Q: What surface does the binder cover on this target, an acyl carrier protein from Oscillospiraceae?

The target sequence: MSVEEIFQTMSELVAEQFAMEPAEVTMDTSFEEDLGADSVDLVDLVMAMEEEFEVGEIQEEDLKTLKTVGDAVNYIASKVKS

The starting antibody Fv: VH: EVQLVQSGAEVKKPGASVKVSCKASGYRSRLYIMYWVRQAPGQGLEWIGEILSLNGETNFNEKFKSRATLTVDTSTSTAYLELSSLRSEDTAVYYCARGSGLAYWGQGTLVTVSS VL: DIQMTQSPSSLSASVGDRVTITCKASQNVSYYLAWFQQKPGKAPKGLIRSASILLSGVPSRFSGSGSGTDFTLTISSLQPEDFATYYCQQSYSDSLTFGQGTKVEIK

This is the structural model for those sequences.
């Protein structure tokens, strides 16, 4: 999958979880500052990412690096290219 | 279009149990957290508990913990609330909800407990 | 449990009025506060999450503000479809709690 394809899918997952339009999501969208995500929201989103992209369990140390939608997209891109 | 569709109204006697279903359709994600909330006639909203669909982990309002059971069936995209040892004060509309800030709600299921 | 107290419990207003509803938490809930609208015989409908973020499809006349313990829902120009009961709800603690509701009635 290309980065653009991953971003489009990620935008749909984020939009569904946070009750917004996919077009409102950008690579710079911050989970905490822009979406107001709490720890429960992030657990919910991570479950959706693992299922959707079939990337296996995302490790806690990697989760800490995912501050924006772009971070999540790039993480998935690095995992699906292998 | 995303929807939460709940099972139909129930009439029960005191001491019985009820099982309410909530079927999700139109959602991209099949893994989620489902919340359950009730509303007695003329009253406000009361949280019952929630379930993580991935592993069945639950968190309950202490008031309901001994009588409520939450389950999910991911193959049918359906969540269930079972409430046992029913009393007349359990008469309420029972709702399922999901999404950040409980953004998505089912239509509600009226459970009437009367002798 | 964190107690959520709404003010007023009810109010009467006319179409076009600015309506303000407050919600006070007994403890700090940071920004983890949502607002819901409920019409008679219907399920609640989400309006705002995280104190101030409008949900998709919610008209821009609705806004939320506040953090910590004091929160406000504002309807800038009341419309006929806005006559309903409004609830706040905190998700800061593991035990979610709702305010008692504020009924907005036609004057």
């Amino acid at each position: 999958m290309s980065v653009e394809e991953i971003f489009q899918t990620m935008s749909e997952l984020v939009a569904e979880q946070f009750a917004m339009e996919p077009a409102e999501v950008t690579m710079d969208t911050s989970f905490e500052e822009d979406l107001g995500a709490d720890s429960v929201d992030l657990v919910d989103l991570v479950m959706a990412m693992e299922e959707e992209f079939e990337v296996g369990e995302i490790q806690e140390e990697d989760l800490k690096t995912l501050k924006t939608v772009g971070d999540a997209v790039n993480y998935i891109a690095s995992k699906v290219k292998s | 279009e995303v929807q939460l569709v709940q099972s139909g109204a129930e009439v029960k006697k005191p001491g019985a149990s009820v099982k309410v279903s909530c079927k999700a359709s139109g959602y991209r994600s099949r893994l989620y957290i489902m919340y359950w909330v009730r509303q007695a006639p003329g009253q406000g909203l009361e949280w019952i508990g929630e379930i993580l669909s991935l592993n069945g982990e639950t968190n309950f309002n202490e008031k309901f913990k001994s009588r409520a059971t939450l389950t999910v069936d991911t193959s049918t995209s359906t969540a269930y609330l079972e409430l046992s040892s029913l009393r007349s004060e359990d008469t309420a509309v029972y709702y399922c909800a999901r999404g950040s800030g409980l953004a998505y709600w089912g239509q509600g299921t009226l459970v009437t407990v009367s002798s | 449990d964190i107690q959520m107290t709404q003010s007023p419990s009810s109010l009467s207003a006319s179409v076009g009025d600015r309506v303000t509803i407050t919600c006070k938490a007994s403890q700090n809930v940071s920004y983890y506060l949502a607002w819901f609208q409920q019409k008679p015989g219907k399920a609640p409908k989400g309006l705002i999450r995280s104190a101030s973020i409008l949900l998709s499809g919610v008209p821009s006349r609705f806004s939320g503000s506040g953090s910590g313990t004091d929160f406000t829902l504002t309807i800038s120009s009341l419309q006929p479809e806005d006559f309903a009961t409004y609830y706040c709800q905190q998700s800061y603690s593991d035990s979610l709690t709702f305010g008692q509701g504020t009924k907005v009635e036609i004057k």

A: It covers a largely acidic face of helices and connecting loops, with hydrophobic side chains among the carboxylates. H: and L: mark the binder's heavy and light chains, each numbered sequentially; unprefixed residues are the target's. All structures and outcomes here are a structural model's predictions, plausible but unverified by measurement.

Q: Is the variant with L:Arg49→Leu and L:Ser56→Asp predicted to associate more weakly or more strongly with the target?

A: Far more weakly, and the model cannot place it with confidence. Originally, framework L:Arg49 hydrogen-bonds to the backbones of Phe18 and Leu35, while L:Ser56 in CDR-L2 bonds to Ala19 and Glu21. Leucine cannot make arginine's side-chain bonds, and aspartate may repel Glu21, but either explanation is conjecture.

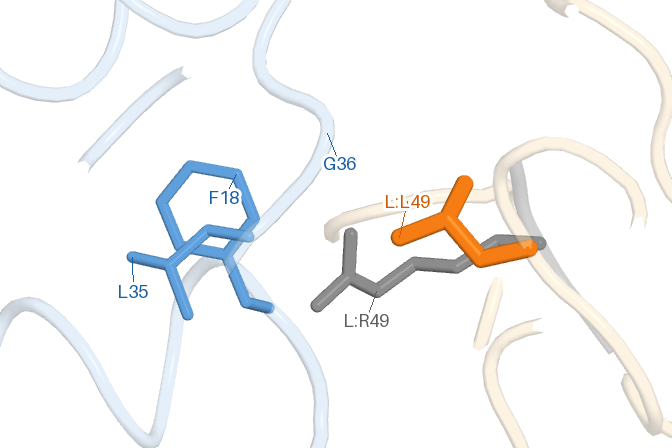
L:Arg49→Leu, overlaid on the starting pose near Phe18, Leu35 and Gly36, with the old side chain gray, the new one orange and target residues blue. Dashes in these pictures mark polar contacts in a single prediction; the discussion ignores those that don't recur across predictions.

Q: Do L:Tyr32→Ser and L:Ser95→Pro weaken or strengthen predicted binding?

A: Neither; it's about steady. L:Tyr32 in CDR-L1 rests against Asp38, which serine only grazes, and position 95 in CDR-L3 makes no lasting contact either way. The tyrosine's packing seems dispensable. The starting design remains the baseline, the best so far.

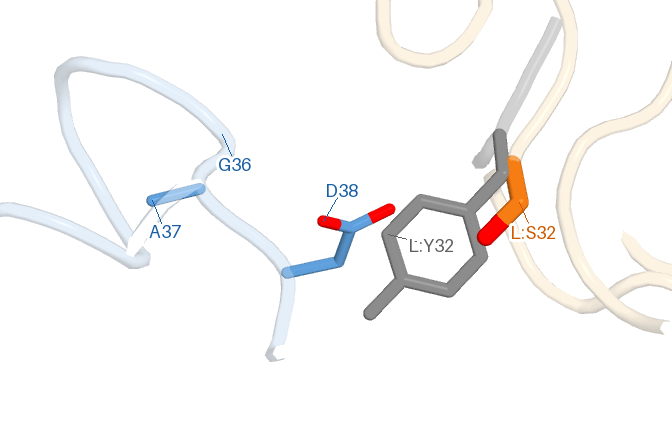
L:Tyr32→Ser beside Gly36, Ala37 and Asp38.

Q: Tell me what H:Leu54→Arg and L:Tyr32→Glu do to predicted affinity.

A: They raise it, and both enter the baseline. In CDR-H2, arginine keeps leucine's packing on Met47 and adds a salt bridge to Glu50, its long stem and charged tip suiting these neighbours. L:Glu32 still touches Asp38 but brings like charges together. The arginine is therefore the likelier source of the gain, though it isn't tested alone.

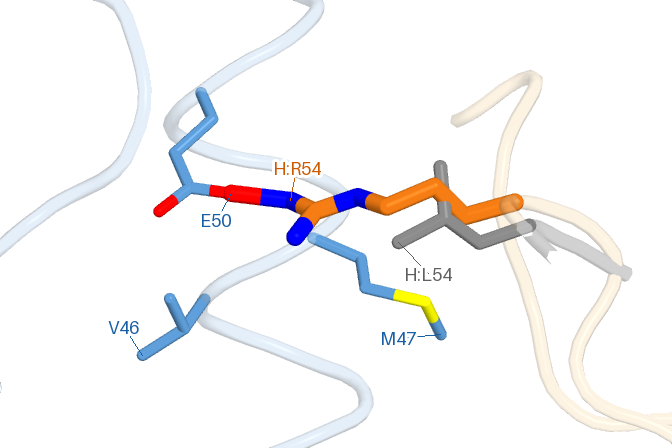
H:Leu54→Arg beside Val46, Met47 and Glu50.

Q: How do H:Tyr27→Phe and L:Ile53→Tyr affect modelled recognition of the target?

A: Recognition improves, so both are carried forward. Position 27 in CDR-H1 lies against Glu16 with or without its hydroxyl. In CDR-L2, isoleucine packs only on Leu35, whereas tyrosine spans Asp34, Leu35 and Gly36 and hydrogen-bonds to the backbones of Glu33 and Asp34. That wider reach could help, but the pair shares the credit.

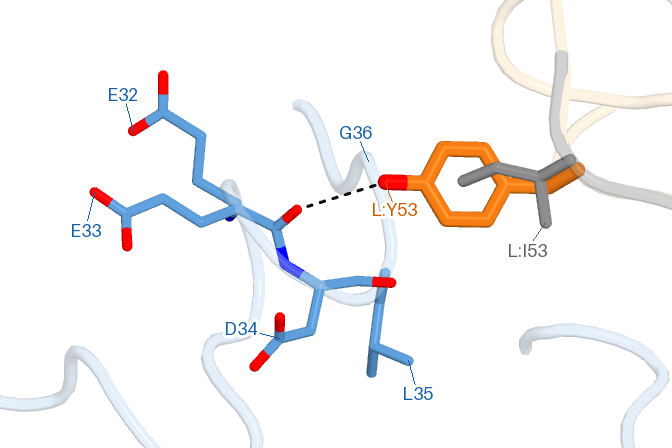
L:Ile53→Tyr beside the target stretch from Glu32 to Gly36.

Q: Would the variant with H:Phe27→Leu and H:Leu31→Phe be expected to outcompete the baseline?

A: No, plausibly it would lose. H:Leu27 scarcely reaches Glu16, where the ring sat, and H:Phe31 contacts Met47 and Glu51 just as leucine does. H:Ser29 also loses its backbone hydrogen bond to Glu16, despite new packing nearby. Redistributing bulk may unsettle CDR-H1.

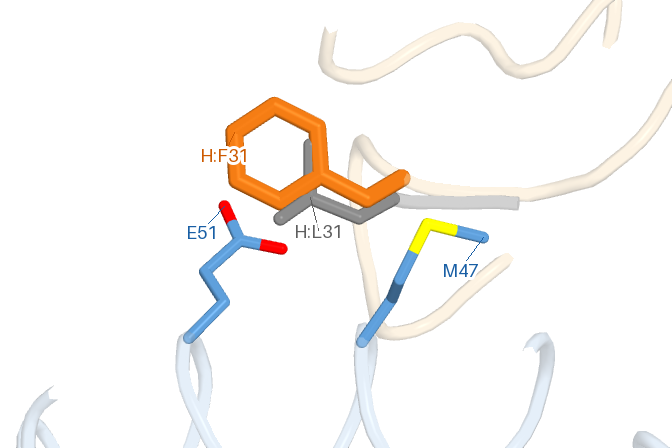
H:Leu31→Phe beside Met47 and Glu51.

Q: Do H:Arg54→Glu and H:Tyr104→Asn weaken or strengthen the computed association?

A: They weaken it. H:Glu54 still lies on Met47, but a like charge replaces the salt bridge to Glu50. In CDR-H3, H:Tyr104 packs on Glu16 and Ala19 and hydrogen-bonds to the Glu16 backbone; the shorter asparagine holds no steady contact. Both losses could matter.

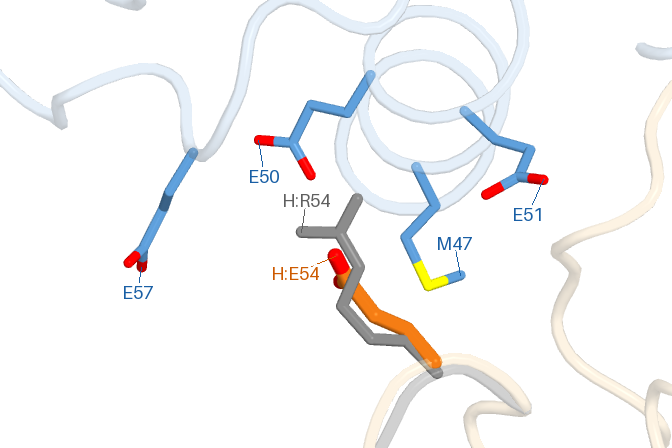
H:Arg54→Glu beside Met47, Glu50, Glu51 and Glu57.

Q: Does H:Arg54→Glu paired with H:Arg98→Trp weaken or strengthen predicted binding?

A: It weakens binding. H:Arg98 in CDR-H3, salt-bridged to Glu16 at the start, only brushes it in this baseline. Tryptophan packs against Glu16, Gln17 and Asp44 and hydrogen-bonds to Asp44, but H:Glu54 again faces Glu50. The extra contacts apparently cannot offset removing two positive charges and adding a negative one against an acidic surface.

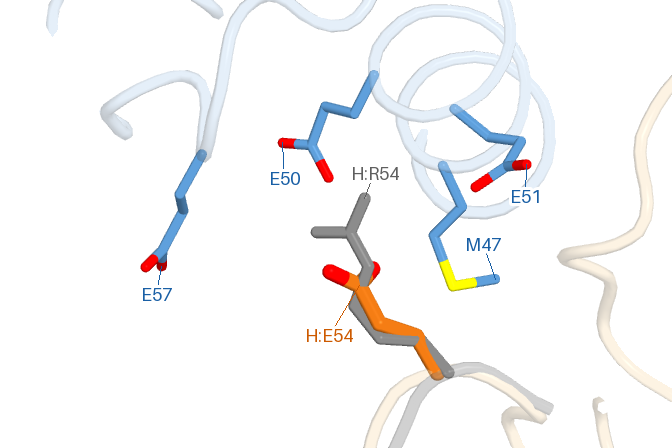
H:Arg54→Glu with target residues Met47, Glu50, Glu51 and Glu57.

Q: Tell me what L:Glu32→Tyr and L:Ser56→Lys do to expected affinity.

A: They leave it essentially unchanged, so the baseline stands. Tyrosine removes the like charge beside Asp38 and keeps the packing. Lysine retains serine's backbone bond to Ala19 and contact with Met20, but lies against Glu21 instead of hydrogen-bonding to it. Both positions seem to have some latitude, unless the effects cancel.

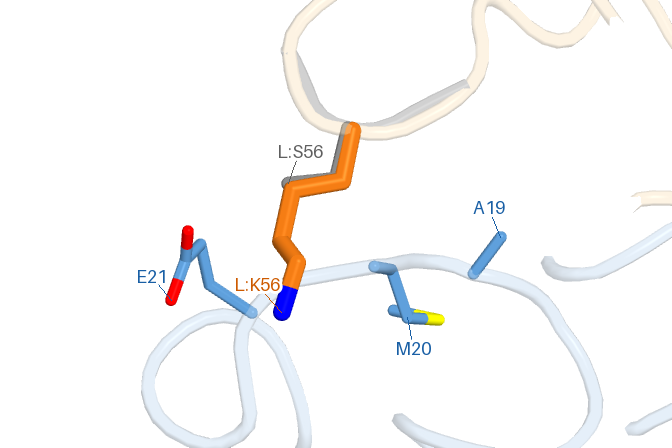
L:Ser56→Lys beside Ala19, Met20 and Glu21.

Q: Could you help me understand the effect of H:Gly99→Val and L:Ser56→Glu on modelled recognition?

A: Recognition suffers badly. L:Glu56 keeps the backbone bond to Ala19 but trades the hydrogen bond to Glu21 for a like-charge encounter. Valine presses on Gln17, which glycine hardly touches. Elsewhere, H:Ser29 and H:Tyr104 lose hydrogen bonds to Glu16, and H:Ile33 loses one to Asp44. Repulsion, crowding in CDR-H3, or both may shift the fit.

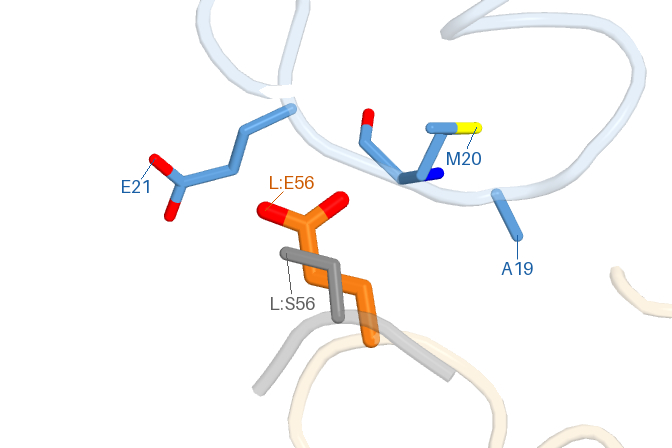
L:Ser56→Glu beside Ala19, Met20 and Glu21.

Q: Would the variant with H:Ala103→Leu and L:Tyr31→Arg outcompete the baseline in the model?

A: No, plausibly it would lose by a wide margin. Leucine in CDR-H3 packs on Phe18 and Ala19, where alanine only skims Ala19, but L:Arg49 loses its bond to Phe18 and L:Leu55 its contact with Ala19. The added bulk may displace them. Meanwhile, L:Arg31 gives up tyrosine's packing on Gly36 and bond to the Ala37 backbone, and merely grazes Glu32. Positive charge evidently needs a well-placed partner.

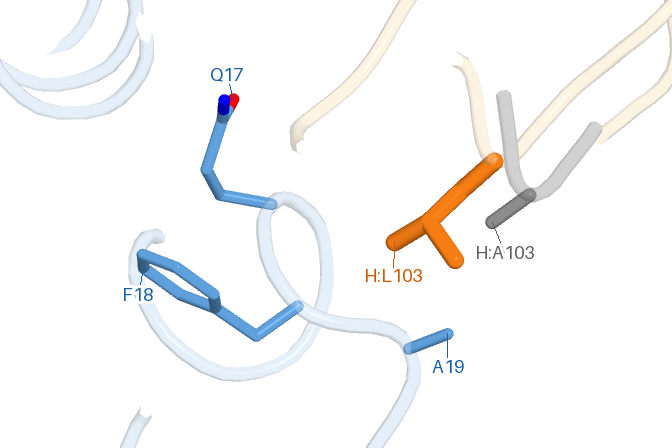
H:Ala103→Leu beside Gln17, Phe18 and Ala19.

Q: Do H:Leu31→Ser and H:Asn55→Tyr weaken or strengthen the predicted association?

A: They strengthen it, and both join the baseline. The smaller H:Ser31 still touches Met47 and Glu51. In CDR-H2, where asparagine has no stable contact, H:Tyr55 packs on Met47 and Glu50 and hydrogen-bonds to Glu50. New salt bridges also link H:Arg30 to Glu52 and H:Arg54 to Glu51. The ring may extend the interface while serine makes room, though their shares are unresolved.

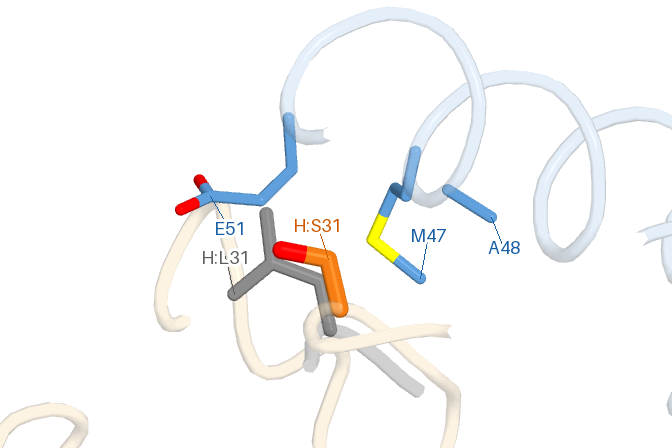
H:Leu31→Ser beside Met47, Ala48 and Glu51.

Q: Do H:Phe27→Tyr and H:Tyr55→Ser weaken or strengthen computed binding?

A: They weaken it. Either ring at 27 rests on Glu16, but H:Ser55 loses tyrosine's hold on Met47 and Glu50. H:Arg54 also stops packing on Glu51, and H:Ser100 loses side-chain contact with Gln17. This points toward the tyrosine at 55 being useful, without excluding a cost from the hydroxyl at 27.

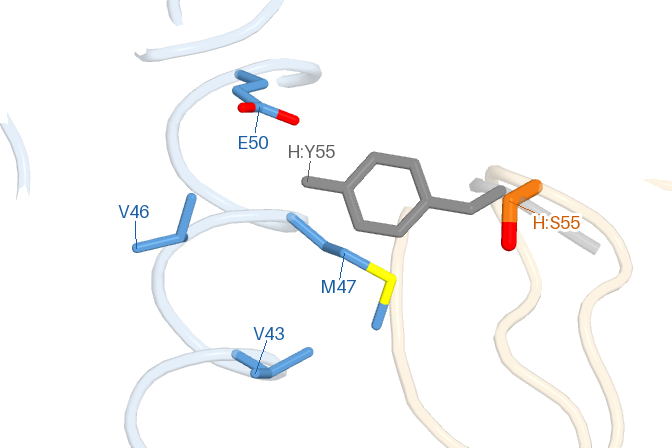
H:Tyr55→Ser beside Val43, Val46, Met47 and Glu50.

Q: Tell me what H:Tyr32→Phe and L:Tyr53→Ile do to predicted affinity.

A: They leave it about the same, and neither is kept. Both rings at H:32 barely reach Asp44 and Met47. L:Ile53 retains only the Leu35 contact, dropping tyrosine's bond to the Glu33 backbone and packing on Asp34 and Gly36. H:Arg30 also loses its salt bridges, while H:Ser31 gains a backbone bond to Glu51. The contacts don't explain the even result, which cautions against crediting L:Tyr53 for the earlier gain.

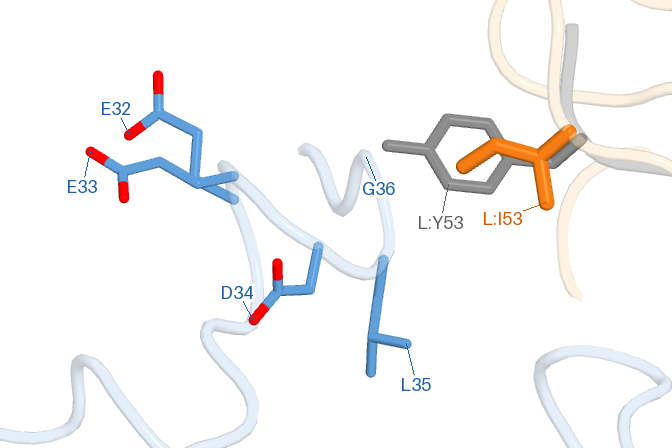
L:Tyr53→Ile beside the target stretch from Glu32 to Gly36.

Q: How does modelled recognition respond to H:Gly26→Thr and H:Tyr104→Gly?

A: It suffers. Position 26 hardly touches Glu16 before or after, whereas glycine at 104 abandons both the packing on Glu16 and the bond to its backbone. As with asparagine there, losing the tyrosine is the likely cost, though neither replacement appears alone.

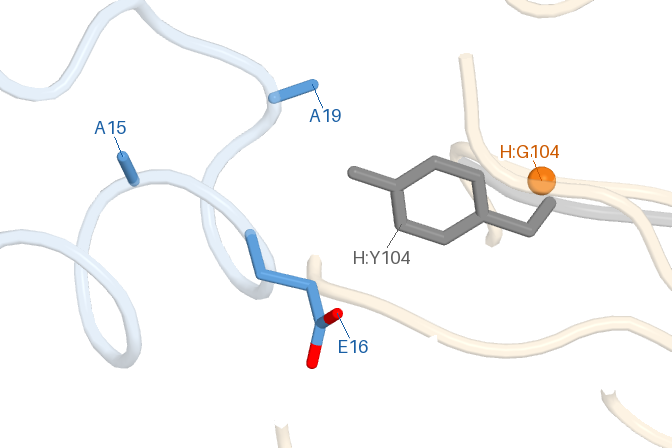
H:Tyr104→Gly beside Ala15, Glu16 and Ala19.

Q: Would the variant with H:Arg30→Ile and H:Leu52→Ala be predicted to outcompete the baseline?

A: No, plausibly it would lose. H:Arg30 in CDR-H1 forms salt bridges with Glu51 and Glu52 and hydrogen-bonds to the Glu51 backbone; isoleucine only packs on Glu51. H:Ala52 still meets Met47, with less hydrophobic surface than leucine offers. Either the lost polar bonds or the thinner packing could be responsible.

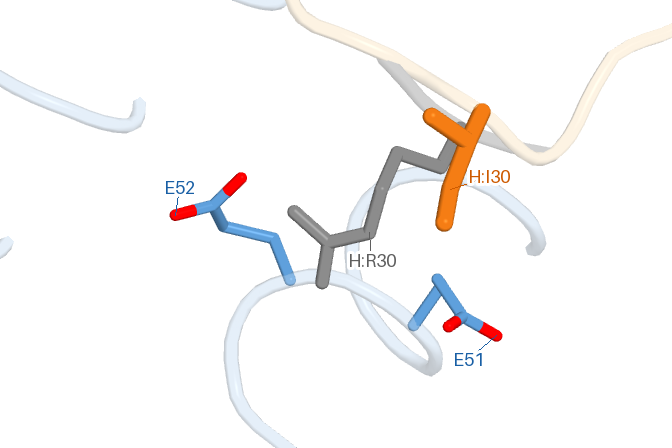
H:Arg30→Ile beside Glu51 and Glu52.

Q: Which design comes out best overall?

A: The one carrying H:Tyr27→Phe, H:Leu31→Ser, H:Leu54→Arg, H:Asn55→Tyr, L:Tyr32→Glu and L:Ile53→Tyr. It is predicted to bind far better than the start, with a confidently modelled interface.

Its sequence: VH: EVQLVQSGAEVKKPGASVKVSCKASGFRSRSYIMYWVRQAPGQGLEWIGEILSRYGETNFNEKFKSRATLTVDTSTSTAYLELSSLRSEDTAVYYCARGSGLAYWGQGTLVTVSS VL: DIQMTQSPSSLSASVGDRVTITCKASQNVSYELAWFQQKPGKAPKGLIRSASYLLSGVPSRFSGSGSGTDFTLTISSLQPEDFATYYCQQSYSDSLTFGQGTKVEIK

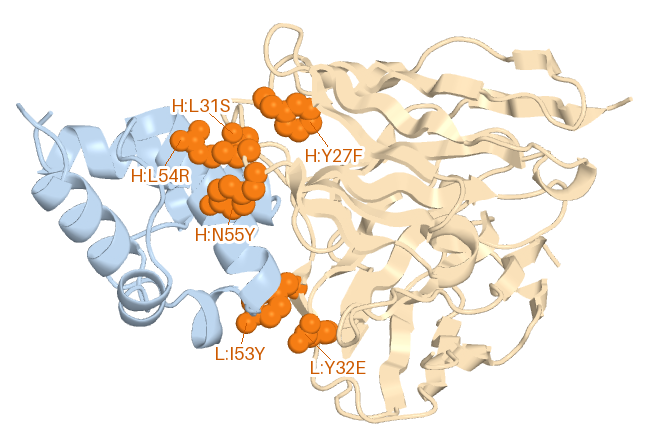
The final complex, with the target pale blue, the binder pale orange and side chains that differ from the start as orange spheres.

Q: So what does this target want from a binder?

A: The predictions favor arginines that reach specific carboxylates: H:Arg54 at Glu50 and Glu51, H:Arg30 at Glu51 and Glu52, and, from the start, H:Arg28 at Glu12 and Glu52. Around Met47 they favor packing from H:Leu52 and H:Tyr55, the latter also bonding to Glu50, with a small serine sufficing at H:31. Glu16 suits aromatic neighbours, H:Phe27 and H:Tyr104, alongside H:Arg98.

On the light chain, they favor keeping the backbone hydrogen bonds of L:Arg49 and a non-acidic residue at L:56, while L:32 and L:53 look more forgiving. Since the edits come in pairs, these individual preferences are inferences. The predictions argue against acidic residues at H:54 or L:56, extra bulk at H:99 or H:103, and giving up the tyrosines at H:55, H:104 or L:31.